# Fitting an antibody to a MoaD/ThiS family protein

The site on this bacterial MoaD/ThiS family protein posed a mixed chemical problem. Acidic side chains on a helix lay near a lysine, while neighbouring loops offered proline rings and exposed backbone. A binder had to accommodate both charges and cover nonpolar surface without stranding polar groups.

Target sequence: MKVEVSLYGSLARYLPEGTQGRTVVLDCPDGATVEQVIDQLGIPKPYPTMLLVNGIHADPDTPLNEGDPLALFPPLAGGYNGVPMPKTADCDE

Starting antibody Fv: VH: QVQLVQSGAEVKKPGASVKVSCKAFGYTNPFYAIHWVRQAPGQGLEWVGWISINNGIRRYAQKFQGRVTMTRDTSISTAYMELSRLRSDDTAVYYCARYDFSLGIKALDYWGQGTMVTVSS VL: DIQMTQSPSSVSASVGDRVTIACQASQSISIYLNWYQQRPGKAPQLLIYKASNLFSGVPSRFSGSGSGTDFTLTINSLQPEDFATYYCQQVYVGQPTFGGGTKLEIK

Co-folded model of the target and the binder:
Amino acid sequence: MKVEVSLYGSLARYLPEGTQGRTVVLDCPDGATVEQVIDQLGIPKPYPTMLLVNGIHADPDTPLNEGDPLALFPPLAGGYNGVPMPKTADCDE
Amino acid sequence: QVQLVQSGAEVKKPGASVKVSCKAFGYTNPFYAIHWVRQAPGQGLEWVGWISINNGIRRYAQKFQGRVTMTRDTSISTAYMELSRLRSDDTAVYYCARYDFSLGIKALDYWGQGTMVTVSS
Amino acid sequence: DIQMTQSPSSVSASVGDRVTIACQASQSISIYLNWYQQRPGKAPQLLIYKASNLFSGVPSRFSGSGSGTDFTLTINSLQPEDFATYYCQQVYVGQPTFGGGTKLEIK
Repeated sequence: MKVEVSLYGSLARYLPEGTQGRTVVLDCPDGATVEQVIDQLGIPKPYPTMLLVNGIHADPDTPLNEGDPLALFPPLAGGYNGVPMPKTADCDE
Repeated sequence: QVQLVQSGAEVKKPGASVKVSCKAFGYTNPFYAIHWVRQAPGQGLEWVGWISINNGIRRYAQKFQGRVTMTRDTSISTAYMELSRLRSDDTAVYYCARYDFSLGIKALDYWGQGTMVTVSS
Repeated sequence: DIQMTQSPSSVSASVGDRVTIACQASQSISIYLNWYQQRPGKAPQLLIYKASNLFSGVPSRFSGSGSGTDFTLTINSLQPEDFATYYCQQVYVGQPTFGGGTKLEIK
């Protein structure tokens, strides 16, 4: 299955070489979780504090479906409590 | 059974390059990485880098940036590590090992037999 | 990078002994610590993953414990084939990092 992954902020350093913008499409095992996708990108732990699947907060063990948009955000130092949520990737493509 | 088989020993002069292969047998899915780990004579294990077989994503240890290239050929289930501008302190056994993305193990579960690379003038 | 410190660097023991090997990380790695065995002249083999999980085919005399920064590998009732060097490895932060190894010598 294919998953569309968008990496925000400092996580953009983990985008594959040659990626245009912040979004990459990954081939994953059917039923792969968010954690397994993060692992394939080589993103070290601790994981990003905000994980969005289809614009909804998700856990690392959340299973993914074909074409799901996954957005990953780094933790916000000192202020992430009460900070407005970043814009999610939308499905206008 | 899952098995990794590496190419044979190499003897090189300083300044040359070496390319080591690692062929996978008994695998049923492409969702894994091949890690390369080296061991100088009488020394410990040193991580060199990894390459994902299914998507070609690769990461190199900082020490090897600019001198190592990892590639793969999915049609023959083979990963390659090429190390250039060899120095005598690159003399080591080079291991390949599997990291499966789908099993949740997060470890190097199967290792190749190793390839001795000797760099001498 | 994380530093992984193993102790002792070597240990001598007899068949039937209980041996404990320590591994310490320079910062917390949660449970993401693996143990490998390397017999002389052979490739390393996975023993323990995620601190305490026994890999398939590994004898039950091996066990792992720990979390955070302090980890141990225990071999109960040491056997002649356990004569090897043991490496810990973190897979939590940055590039994977191995400890310096612990050589287990059988008297």

Every structure and outcome here reflects a computational prediction, not a laboratory measurement. HC and LC mark the antibody's heavy and light chains, each numbered sequentially.

In the starting model, the third HC loop met the target's helix around Glu35 and Asp39. The first two HC loops reached target Asp27 and Leu41, and two LC tyrosines lay against target Lys45. Each trial was compared with the reference, the best design up to that point.

## Trial 1: HC R59S

With HC R59S, the antibody was predicted to bind far less readily. HC Arg59, in the second loop, had hydrogen-bonded to the backbone of target Tyr14 and Leu41, whereas the variant could not be placed reliably. Serine was probably too short to span that gap.

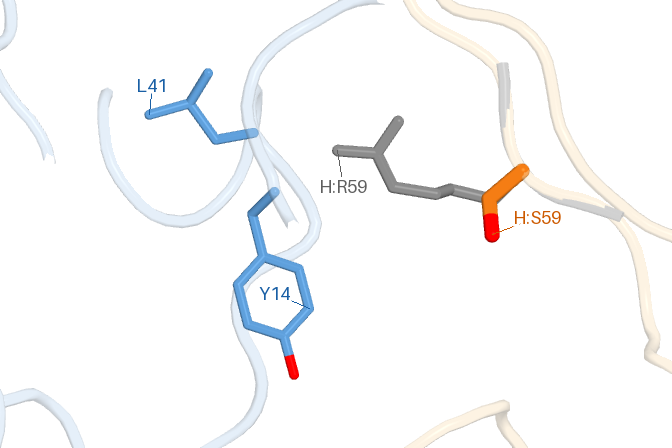
HC R59S near target Tyr14 and Leu41, with the old side chain gray, the new one orange and target residues blue. In every panel, a dashed line is a polar contact in that particular model; the text follows the consensus of the predictions, so the two can differ.

## Trial 2: HC R58P, Y99D and K106S

The modelled complex carrying HC R58P, Y99D and K106S held far less tightly than the reference. HC Tyr99 had hydrogen-bonded to target Asp39, and HC Lys106 had formed salt bridges with target Glu35 and Asp39, while HC Arg58 had made no lasting contact. No dependable binding geometry emerged. Removing a positive charge and adding a negative one beside these acids plausibly hurt, though proline might also have distorted the backbone.

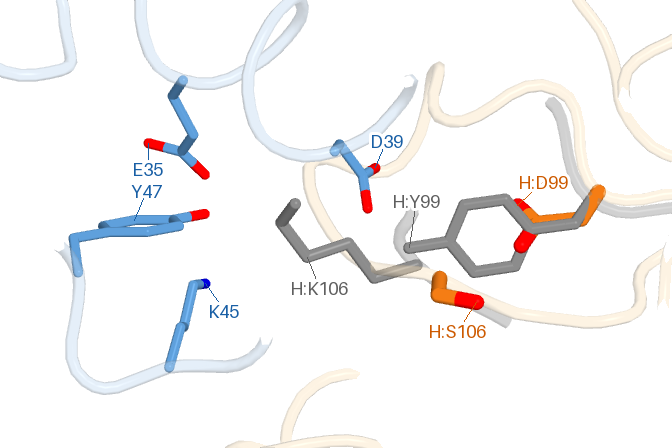
HC K106S and Y99D overlaid on the reference pose, with target Glu35, Asp39, Lys45 and Tyr47.

## Trial 3: HC F101H

HC F101H was predicted to make a far worse binder. HC Phe101, in the third loop, had rested against target Asp39 and Gln40, and the variant's placement was uncertain. The smaller, more polar histidine probably covered that surface poorly, since even polar residues offer carbon atoms for packing.

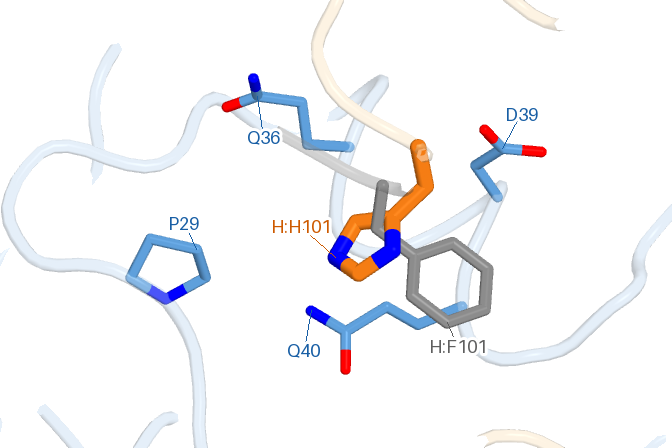
HC F101H overlaid on the reference pose, with target Pro29, Gln36, Asp39 and Gln40.

## Trial 4: HC N54D and K106S, LC V93S

Given HC N54D, HC K106S and LC V93S, the variant was expected to fall far short of the reference. HC Asn54 had hydrogen-bonded to the backbone of target Asp27, and LC Val93 had grazed target Pro44 and Lys45. The new complex was poorly defined. Aspartate lacks asparagine's side-chain donor and serine cannot replace lysine's salt bridges, but neither swap was isolated.

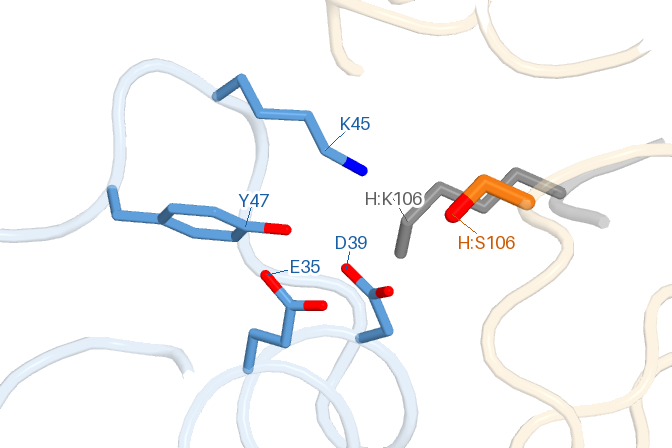
HC K106S with target Glu35, Asp39, Lys45 and Tyr47.

## Trial 5: HC I57Y and Y99L, LC Y92Q

Much weaker binding was expected from HC I57Y, HC Y99L and LC Y92Q. HC Ile57 had nestled against target Pro16 and Leu41, and LC Tyr92 against target Lys45 and Pro46. The variant found no convincing orientation. Crowding at HC 57, loss of the HC Tyr99 hydrogen bond or loss of the LC ring could each have contributed.

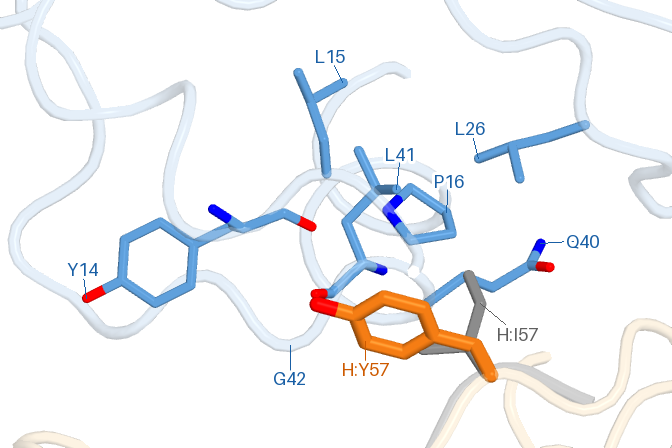
HC I57Y overlaid on the reference pose, with target residues including Pro16, Leu26 and Leu41.

## Trial 6: HC K106Y, LC V93S

With HC K106Y and LC V93S, the antibody was predicted to bind far more readily, and it became the reference. HC Tyr106 gave up lysine's salt bridges but packed against target Glu35, Asp39 and Lys45. LC Ser93 only brushed target Pro44. Broader packing and relief of repulsion from target Lys45 may have helped, although the serine's share was unknown.

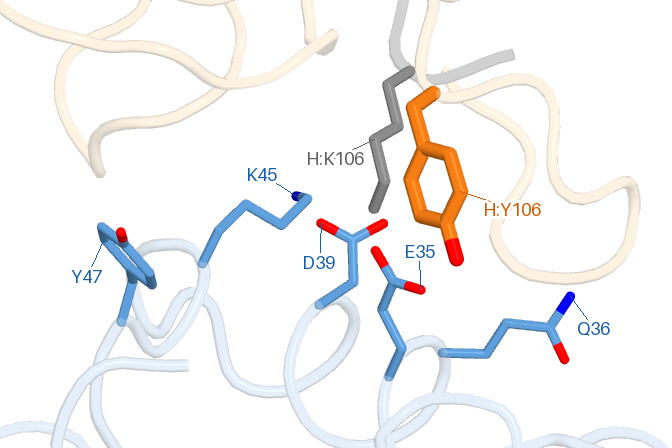
HC K106Y with target residues including Glu35, Asp39 and Lys45.

## Trial 7: HC W50Y, N55Q and R59L

The complex with HC W50Y, N55Q and R59L was computed to be far weaker than the reference. HC Trp50 had pressed against target Gly42, which tyrosine merely skimmed. HC Leu59 lost arginine's already light contacts with target Tyr14, Leu41 and Gly42. HC Gln55 packed more closely on target Leu26, apparently without compensating.

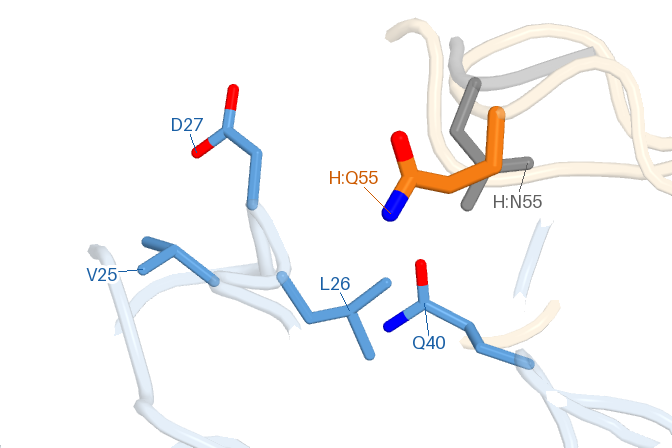
HC N55Q with target Val25, Leu26, Asp27 and Gln40.

## Trial 8: HC W50Q, LC S93L

HC W50Q with LC S93L gave a far worse predicted binder. HC Trp50 had covered target Gly42 and LC Ser93 had lightly touched target Pro44, but the variant's contacts could not be assigned. Losing the broad ring was a plausible cause, though the bulkier leucine might also have interfered.

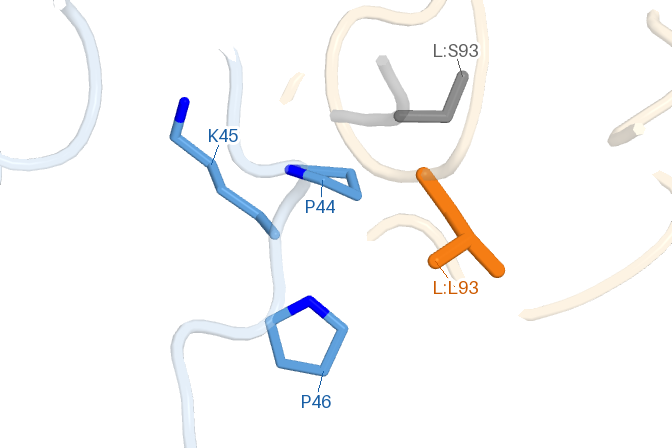
LC S93L with target Pro44, Lys45 and Pro46.

## Trial 9: HC Y106K, LC G94E

Given HC Y106K and LC G94E, binding was expected to roughly equal that of the reference, which was retained. Where glycine had grazed target Pro44, LC Glu94 formed a salt bridge with target Arg13 and packed against Tyr14 and Pro44. HC Lys106 regained its salt bridges and hydrogen-bonded to target Tyr47, but again approached the positive target Lys45. A gain and a loss may have cancelled.

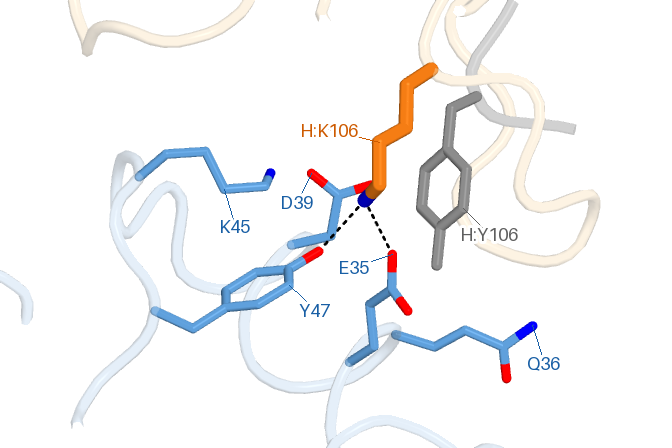
HC Y106K with target residues including Glu35, Asp39, Lys45 and Tyr47.

## Trial 10: HC L103T, G104N and Y106K

Tighter binding was expected from HC L103T, G104N and Y106K, and all three were carried forward. HC Asn104 packed against target Glu35, whereas glycine had only skimmed target Gln36. HC Thr103, like leucine, made little contact, and HC Lys106 exchanged tyrosine's packing for salt bridges. The asparagine offered a possible explanation, but the gain belonged to the set.

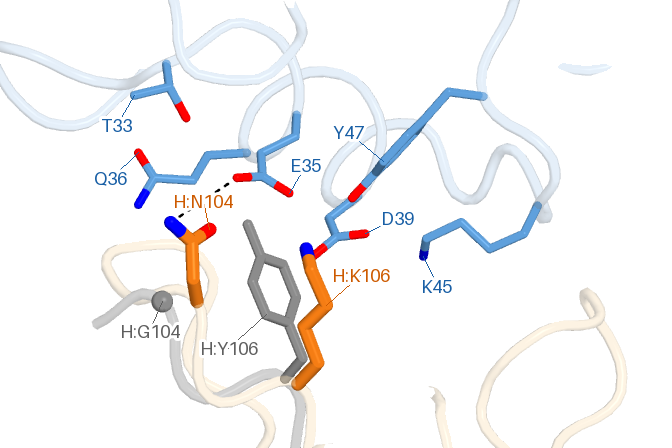
HC Y106K and G104N with target residues including Glu35, Gln36, Asp39 and Lys45.

## Trial 11: HC F31L

With HC F31L, the antibody was predicted to bind far less readily. Leucine in the first loop still lay against target Asp27, Cys28 and Pro29, but HC Asn54 lost its hydrogen bond to the Asp27 backbone. The flat ring may have supported the neighbouring loop's alignment in a way a branched chain could not.

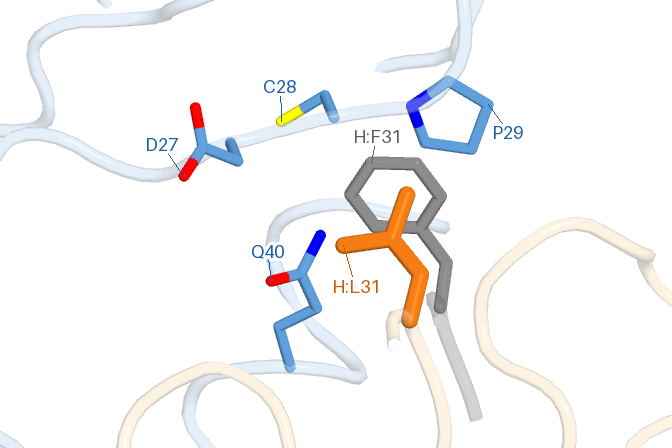
HC F31L with target Asp27, Cys28, Pro29 and Gln40.

## Trial 12: LC Y32M

The modelled LC Y32M complex held less tightly than the reference. Methionine, like tyrosine, packed against target Lys45, and HC Lys106 no longer sat near that like charge. These contacts did not explain the decline.

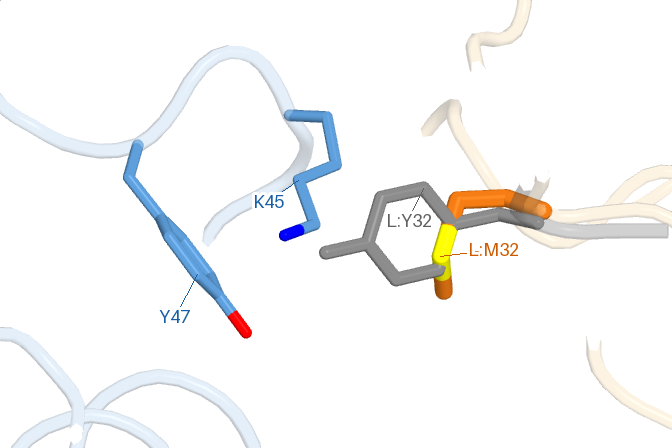
LC Y32M with target Lys45 and Tyr47.

## Trial 13: LC G94E

LC G94E was predicted to make a better binder and joined the reference. Glutamate in the third LC loop again replaced a glancing contact with a salt bridge to target Arg13 and packing against Tyr14 and Pro44. Here the swap stood alone, and its charge and reach probably accounted for the gain. That suggested it had offset a cost of removing HC Tyr106 in trial 9.

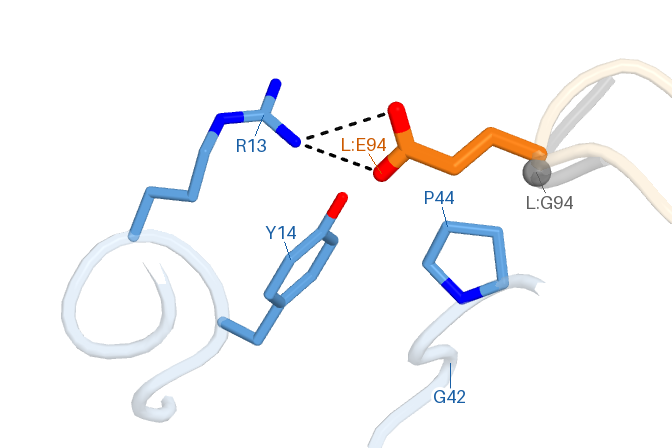
LC G94E with target Arg13, Tyr14, Gly42 and Pro44.

## Trial 14: HC W50N

Given HC W50N, the variant was expected to fall far below the reference in binding. Asparagine lost the contact with target Gly42. HC Lys106 also lost its salt bridge to target Glu35, although HC Asn104 gained a hydrogen bond there. Glycine leaves its backbone exposed, and tryptophan probably covered it better than any smaller replacement tried.

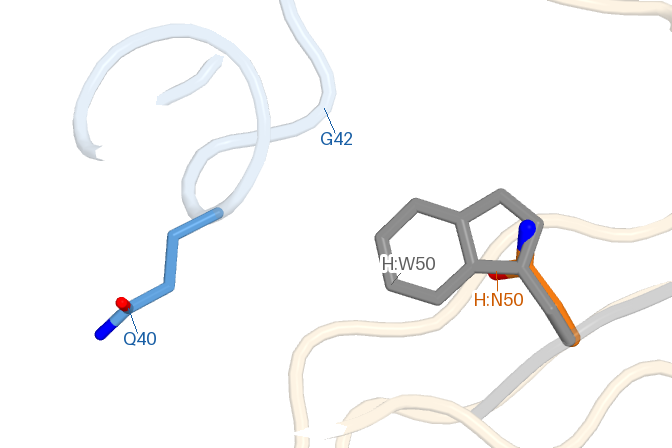
HC W50N with target Gln40 and Gly42.

## Trial 15: HC T103S and N104D

Weaker binding was expected from HC T103S and N104D. HC 103 still only brushed target Gln36. HC Asn104 had packed against target Glu35 and hydrogen-bonded to Gln36, whereas aspartate lost both contacts and put a negative charge beside Glu35. Repulsion was a likely cause, though the swaps were not separated.

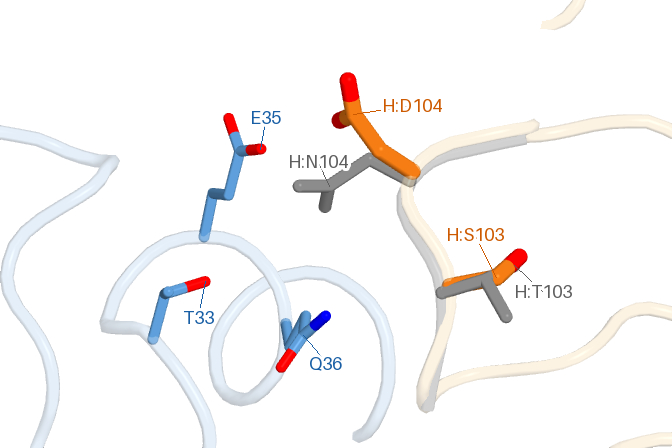
HC N104D and T103S with target Thr33, Glu35 and Gln36.

## Trial 16: HC R59N

With HC R59N, the antibody was predicted to bind less readily. The hydrogen bond to the target's Leu41 backbone disappeared, as did the salt bridge from HC Lys106 to target Glu35. HC Asn55 gained packing on target Leu26 and hydrogen bonds to Gln40 and the Asp27 backbone, perhaps softening the loss. Like serine and leucine, asparagine seemed to lack arginine's reach.

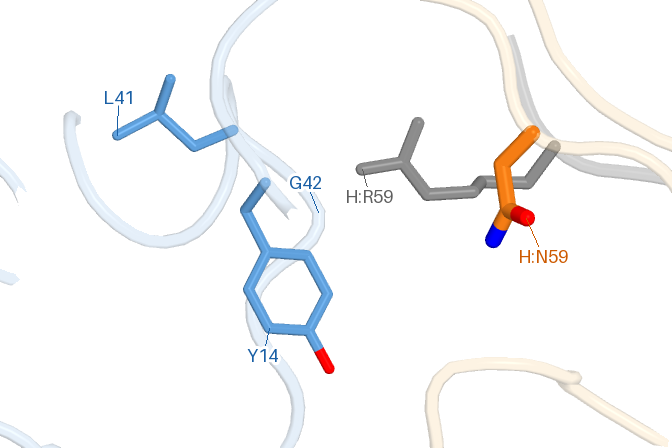
HC R59N with target Tyr14, Leu41 and Gly42.

## The resulting design

The trial 13 variant ranked highest, with predicted binding far better than the start. It carried HC L103T, HC G104N, LC V93S and LC G94E, with HC 106 back at lysine.

Final sequences: VH: QVQLVQSGAEVKKPGASVKVSCKAFGYTNPFYAIHWVRQAPGQGLEWVGWISINNGIRRYAQKFQGRVTMTRDTSISTAYMELSRLRSDDTAVYYCARYDFSTNIKALDYWGQGTMVTVSS VL: DIQMTQSPSSVSASVGDRVTIACQASQSISIYLNWYQQRPGKAPQLLIYKASNLFSGVPSRFSGSGSGTDFTLTINSLQPEDFATYYCQQVYSEQPTFGGGTKLEIK

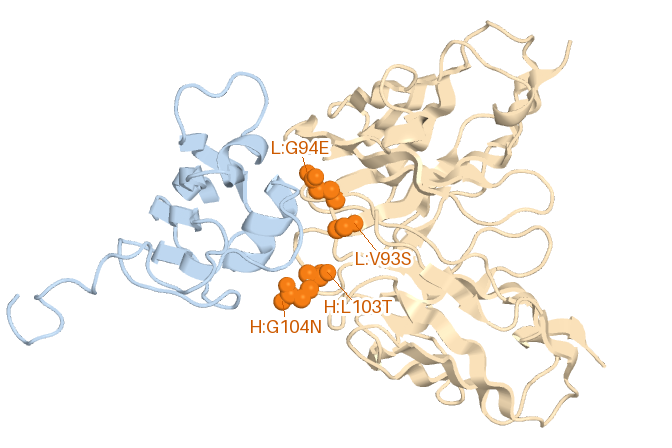
The whole final complex, with the target pale blue, the antibody pale orange and side chains differing from the start as orange spheres.

## What the target wanted from a binder

The predictions favored large aromatic side chains for packing: HC Phe31 on target Asp27 to Pro29, HC Trp50 over target Gly42, and HC Phe101 against target Asp39 and Gln40. They also preferred tyrosine to methionine at LC 32. HC Asn54, HC Ile57, HC Tyr99 and LC Tyr92 kept their contacts but were varied only in combinations.

Among polar groups, they favored the long HC Arg59 reaching the target's Leu41 backbone and the acidic LC Glu94 opposite target Arg13. Facing the acidic helix, the best design had a neutral amide at HC 104, while lysine and tyrosine at HC 106 each appeared in improved variants. The results argued against shrinking the aromatics or shortening HC Arg59 and, less directly, against serine at HC 106 or acids beside target Glu35 and Asp39.